# Reading a nanobody's interface with a PqqD family protein

The target is a small PqqD family protein from Actinomycetota.

Target sequence: MRASSAYEIKHVRGGVAPALLADPSRVDQVEVLELESGEVVLLWDLGAADARRVVRALREELLTLEAEQFIARCRALDAQLAGGAGGLR

The binder is a nanobody, a single antibody domain with three variable loops called CDRs. Residues are numbered sequentially along each chain, without a special antibody scheme.

Starting nanobody: AVQLQASGGGFVQPGGSLRLSCAASGFTVSSYSMGWFRQAPGKEREFVSAIRVIGGNTYYADSVKGRFTISRDNSKNTVYLQMNSLRAEDTATYYCAARLSGGGFLRDAAYWGQGTQVTVSS

The site spans the target's strands around Glu31 and from Val41 to Asp45, the loop that connects them, and a helix carrying Cys74, Arg75 and Asp78. It mixes charged side chains, hydrophobic patches and accessible backbone. All structures and binding effects here are computed rather than measured, so they may be mistaken. Each variant is built from and compared with the template, meaning the best design so far.

## CDR3 and the target's helix

What does R99T do? In the starting nanobody, Arg99 of CDR3 forms a salt bridge with the target's Asp78. The variant is a better predicted binder, and it becomes the template. Thr99 makes no steady contact with the target, and the binder's Ile54 stops resting against the target's Asp45. These lost contacts do not explain the gain, though a shorter side chain may suit the base of the loop.

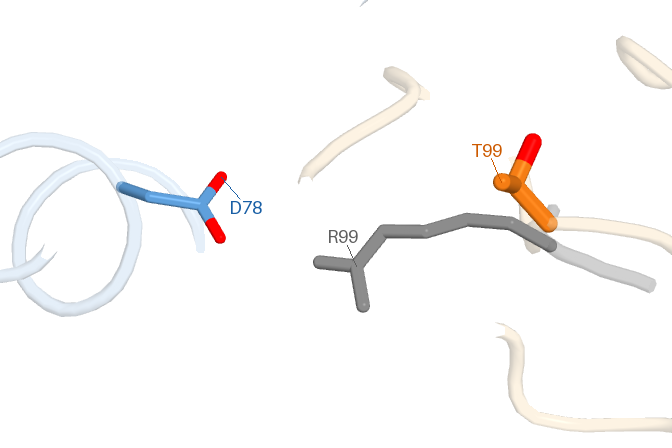
R99T beside the target's Asp78, with the old side chain in gray, the new one in orange and the target residue in blue. Here and below, any dashes link polar atoms that lie close in one sampled model; the text follows the consensus of the predictions, so the two can differ.

How does D108A fare, trimming the CDR3 aspartate that pairs with the target's Arg75? The modelled interaction gets much weaker, and Asp108 stays. No reliable bound arrangement emerges for this variant. Alanine has no negative charge to offer the arginine, so the missing salt bridge is a likely cause.

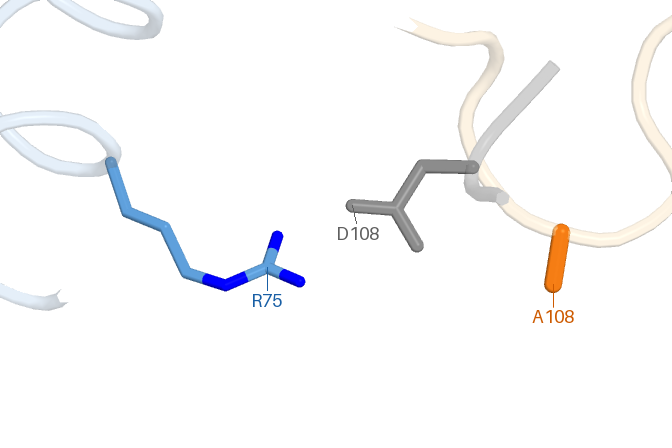
D108A laid onto the template's pose, with the target's Arg75.

What happens when G104V and F105H are made together? The binder's Gly104 hydrogen-bonds, backbone to backbone, with the target's Leu43, while Phe105 lies against the target's Leu42, Cys74, Arg75 and Asp78. The result is a large predicted loss, and neither substitution is kept. The nanobody can no longer be placed with confidence. Valine may crowd the strand, and histidine offers less hydrophobic surface than phenylalanine, but this variant cannot separate the two effects.

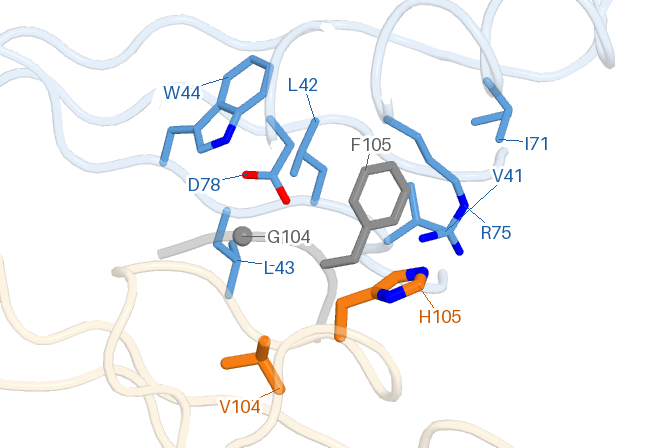
G104V and F105H laid onto the template's pose, among the target's Val41, Leu42, Leu43, Trp44, Ile71, Arg75 and Asp78.

What about L100E, also in CDR3? Leu100 touches the target's Leu88 in the starting design, but has no consistent partner in the current template. This is a predicted gain, so Glu100 joins Thr99 in the template. The glutamate has no consistent partner either, which leaves the reason open. One possibility is that a charged side chain is more comfortable than leucine at a position left facing water.

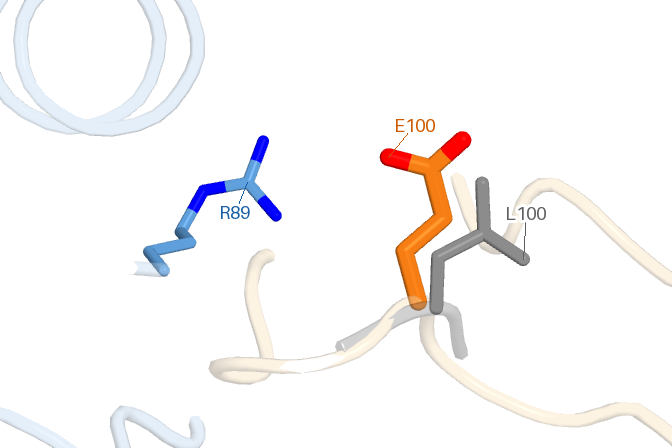
L100E, shown with the target's Arg89.

## CDR2, CDR3 and the target's strands

How does the interface respond to R52K with R107D? Arg52 in CDR2 forms salt bridges with the target's Glu31 and Asp45, hydrogen-bonds to the backbone of Trp44, and leans on Gln29 and Leu43. Arg107 in CDR3 pairs with the target's Glu39.

This variant is a far poorer predicted binder, and both arginines remain. With no trustworthy model of the complex, the reasons are inferences. Lysine keeps the charge but lacks arginine's broad, flat hydrogen-bonding group, while Asp107 would bring a negative charge toward the target's Glu39. Either change, or both, could be responsible.

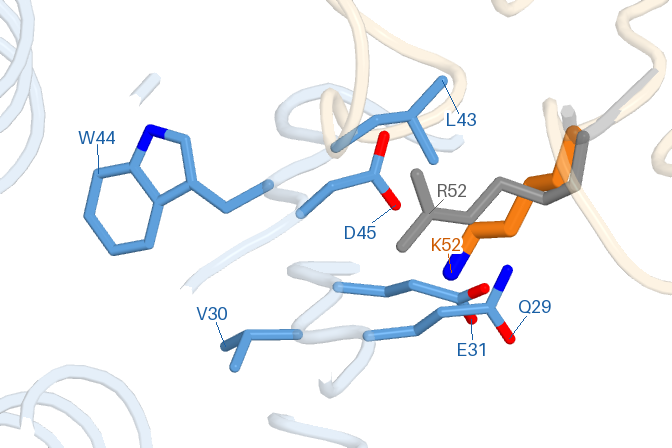
R52K laid onto the template's pose, with the target's Gln29, Val30, Glu31, Leu43, Trp44 and Asp45.

What comes of combining I54Y with S101A? Ile54 in CDR2 touches the target's Gln29 and makes a backbone hydrogen bond with it, while Ser101 in CDR3 has no lasting target contact.

The modelled interaction gets stronger, and both substitutions pass into the template. Tyr54 keeps the hydrogen bond and settles against the target's Val27 and Asp45, whereas Ala101 only grazes the target's Arg89. The larger ring plausibly covers more of the surface, although neither substitution is tested alone and the gain belongs to the pair.

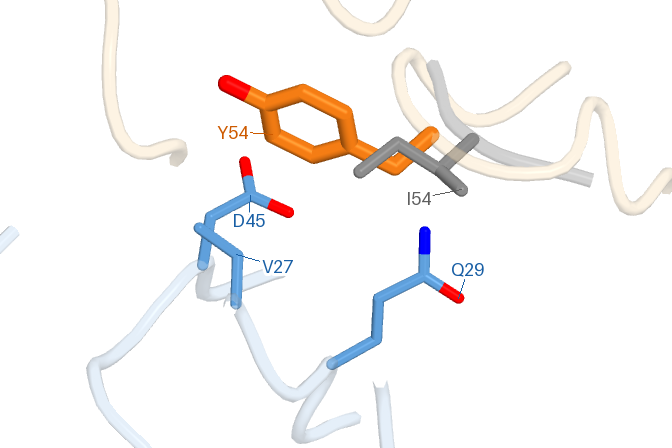
I54Y, shown with the target's Val27, Gln29 and Asp45.

What is the effect of G104S, at the CDR3 glycine whose backbone pairs with the target's Leu43? The variant is predicted to bind much worse, so glycine is retained. No convincing complex forms in the model. Since even serine is unfavorable, the position probably needs glycine's small size or its unusual backbone freedom, a reading that also fits the earlier variant containing Val104.

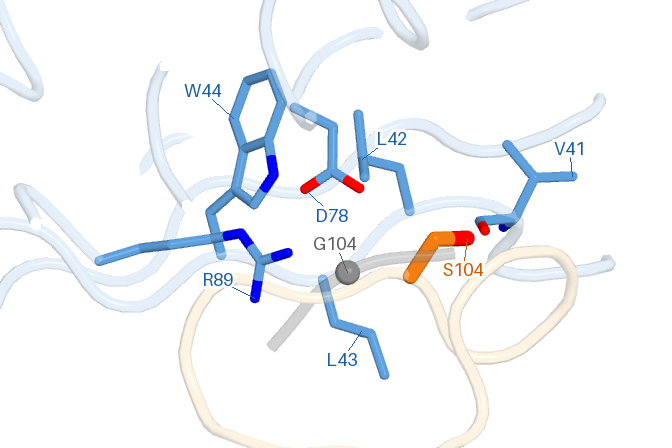
G104S laid onto the template's pose, near the target's Val41, Leu42, Leu43, Trp44, Asp78 and Arg89.

How does Y59W compare? Tyr59 in CDR2 hydrogen-bonds to the target's Glu31 and sits against that residue, Leu33 and Val40. The predicted loss is large, and the template is unchanged. The variant's position on the target is uncertain. Tryptophan is still aromatic, but it is bulkier and lacks the hydroxyl, so it probably cannot reproduce tyrosine's combination of fit and hydrogen bonding.

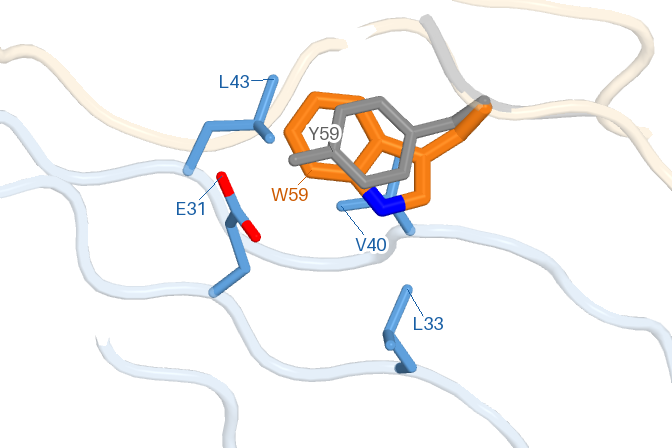
Y59W laid onto the template's pose, with the target's Glu31, Leu33, Val40 and Leu43.

## CDR3 between helix and strand

What does D108F do, putting an aromatic ring where the binder's aspartate meets the target's Arg75? It makes a much poorer predicted binder and is set aside. There is no dependable bound structure to inspect. Aromatic rings can stack against arginine, but here that possibility does not appear to make up for the salt bridge.

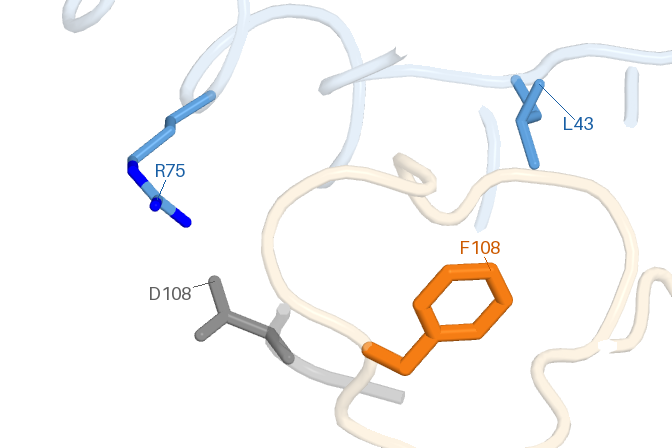
D108F laid onto the template's pose, with the target's Leu43 and Arg75.

And D108W, which replaces the same partner of the target's Arg75 with a larger ring system? The modelled interaction becomes far weaker, so aspartate again stays. The way this variant would sit is unresolved. As both small alanine and large aromatics lose, the absent charge is a simpler explanation than size alone.

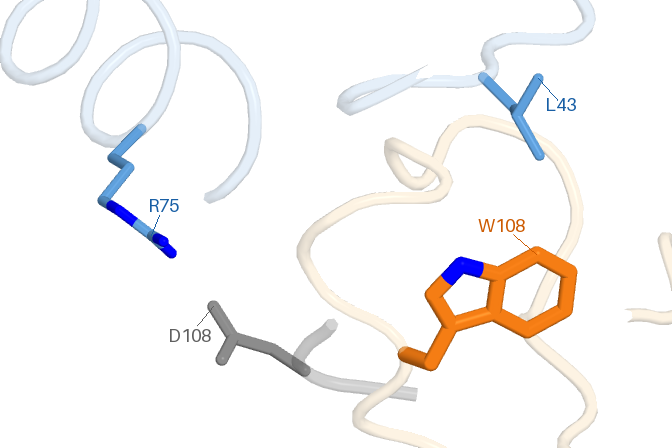
D108W laid onto the template's pose, beside the target's Leu43 and Arg75.

What follows from G102D? The binder's Gly102 shares a backbone-to-backbone hydrogen bond with the target's Asp45. The variant is predicted to bind far worse and is not carried forward. It yields no credible placement on the target. Aspartate could in principle make the same backbone bond, so the trouble may be crowding, a changed loop shape, or repulsion from acidic target residues such as Asp78.

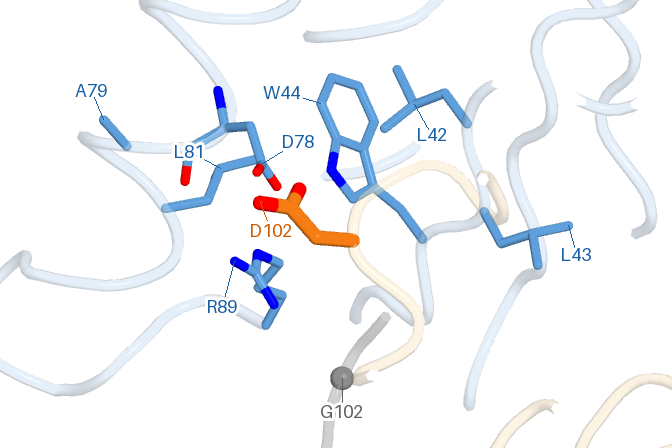
G102D laid onto the template's pose, among the target's Leu42, Leu43, Trp44, Asp78, Ala79, Leu81 and Arg89.

How does D108V turn out, exchanging the binder's salt bridge to the target's Arg75 for a branched side chain of similar size? It brings a large predicted loss, and the template keeps Asp108. The complex is too uncertain to read for contacts, but roughly matching aspartate's size seems to be of little use without its carboxylate.

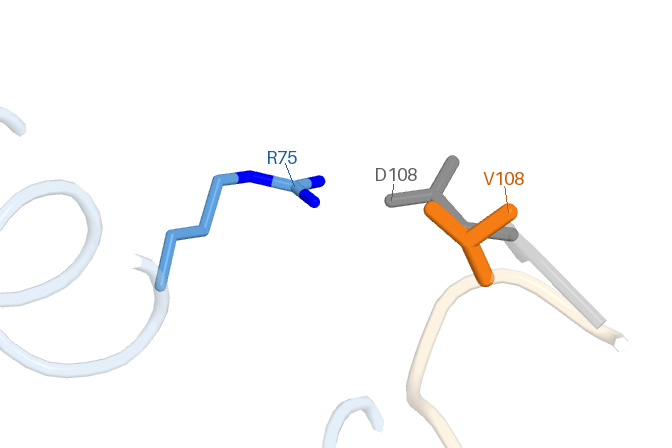
D108V laid onto the template's pose, next to the target's Arg75.

## Side chains across the strands and helix

What does R52H change? In this template, the binder's Arg52 bridges the target's Glu31 and Asp45, bonds to the Trp44 backbone, and lies along Gln29, Glu31 and Leu43. The modelled interaction gets much weaker, and arginine is kept. No clear binding arrangement emerges. Histidine is shorter and mostly neutral, so it is unlikely to span both acids. This substitution implicates position 52 on its own, which the earlier pairing of R52K with R107D could not.

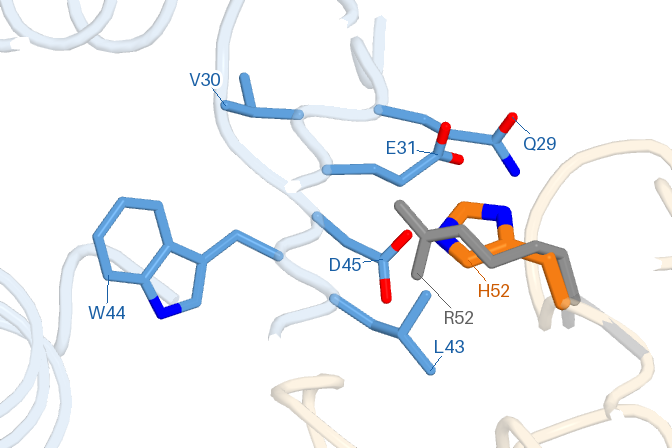
R52H laid onto the template's pose, with the target's Gln29, Val30, Glu31, Leu43, Trp44 and Asp45.

What happens with F105Q? The binder's Phe105 nestles between Val41 and Leu42 on the target's strand and Cys74, Arg75 and Asp78 on its helix. The variant is a far poorer predicted binder, leaving the template as it is. Its contacts cannot be assigned reliably. Flexible, polar glutamine probably fills this space less well than a hydrophobic ring, in keeping with the earlier variant containing His105.

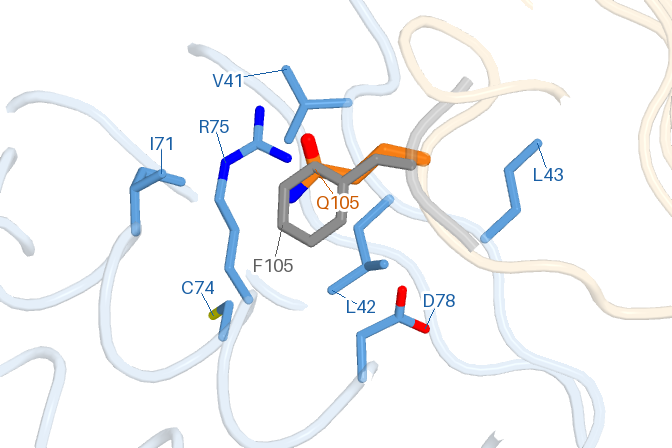
F105Q laid onto the template's pose, among the target's Val41, Leu42, Leu43, Ile71, Cys74, Arg75 and Asp78.

How do Y59M and D108K behave together? The binder's Tyr59 bonds to the target's Glu31 and touches Leu33 and Val40, while its Asp108 pairs with the target's Arg75. The combination is predicted to bind much worse, and both substitutions are dropped. The model offers no firm placement. Methionine lacks the ring and hydroxyl, and lysine would set one positive charge against another, but their shares of the loss are unknown.

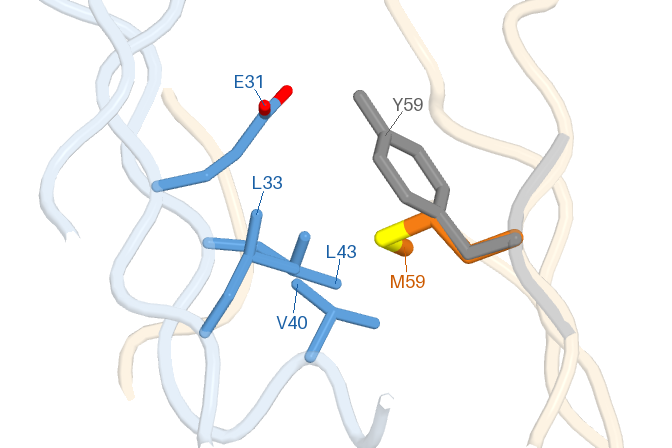
Y59M laid onto the template's pose, with the target's Glu31, Leu33, Val40 and Leu43.

What does Y59N do, placing a small polar side chain where the binder's tyrosine meets the target's Glu31, Leu33 and Val40? The outcome is a large predicted loss, so Tyr59 remains. The bound geometry is again in doubt. Asparagine can form hydrogen bonds, but it is probably too short to reach Glu31 in the same way or to cover the hydrophobic neighbors.

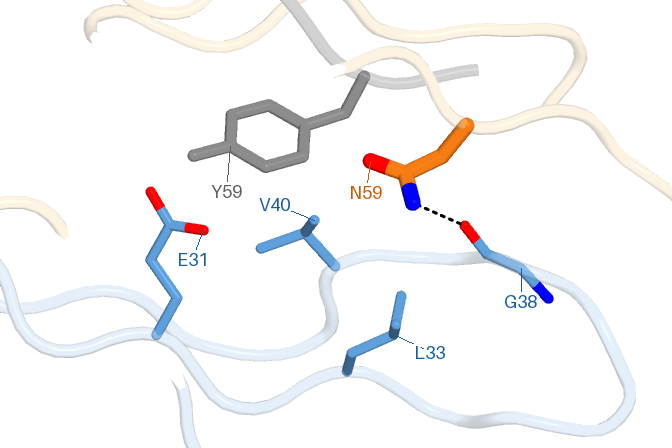
Y59N, shown with the target's Glu31, Leu33, Gly38 and Val40.

## The whole interface

The best design of the series carries R99T, L100E, I54Y and S101A. It is a far better predicted binder than the starting nanobody, and its interface is modelled with moderate confidence.

Final nanobody: AVQLQASGGGFVQPGGSLRLSCAASGFTVSSYSMGWFRQAPGKEREFVSAIRVYGGNTYYADSVKGRFTISRDNSKNTVYLQMNSLRAEDTATYYCAATEAGGGFLRDAAYWGQGTQVTVSS

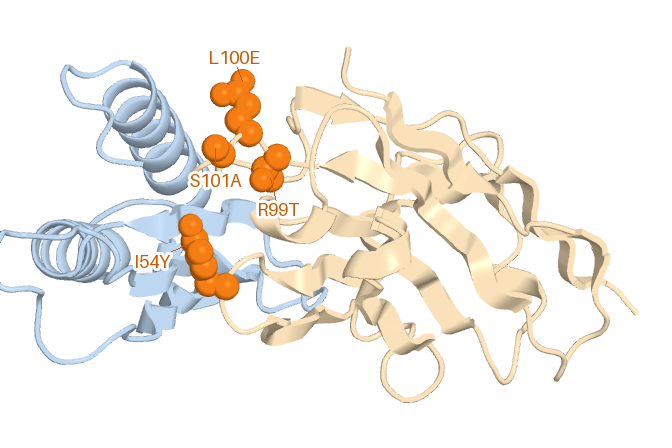
The final complex, with the target in pale blue, the binder in pale orange and the side chains that differ from the start as orange spheres.

The predictions favor a CDR3 that runs closely along the target's strand, with the backbones of the binder's Gly102, Gly104 and Leu106 bonding to those of the target's Asp45, Leu43 and Val41, respectively. That loop does best with glycine at 102 and 104, phenylalanine's hydrophobic ring at 105 between strand and helix, and a negative charge at 108 facing the target's Arg75.

In CDR2, they favor arginine at 52 to span the target's Glu31 and Asp45, and tyrosine at 59 to combine packing with a hydrogen bond. Tyrosine at 54 is favored together with alanine at 101. Threonine at 99 and glutamate at 100 are also preferred, despite having no steady target contacts. The binder's Phe47, Asp62 and Arg107 meet the target's loop from Ser37 to Val40, though none is varied alone.

The changes to avoid, according to these predictions, are adding side chains at the binder's Gly102 or Gly104, making position 105 polar, removing the acid at 108, and replacing Arg52 or Tyr59 with residues that reproduce only part of their chemistry.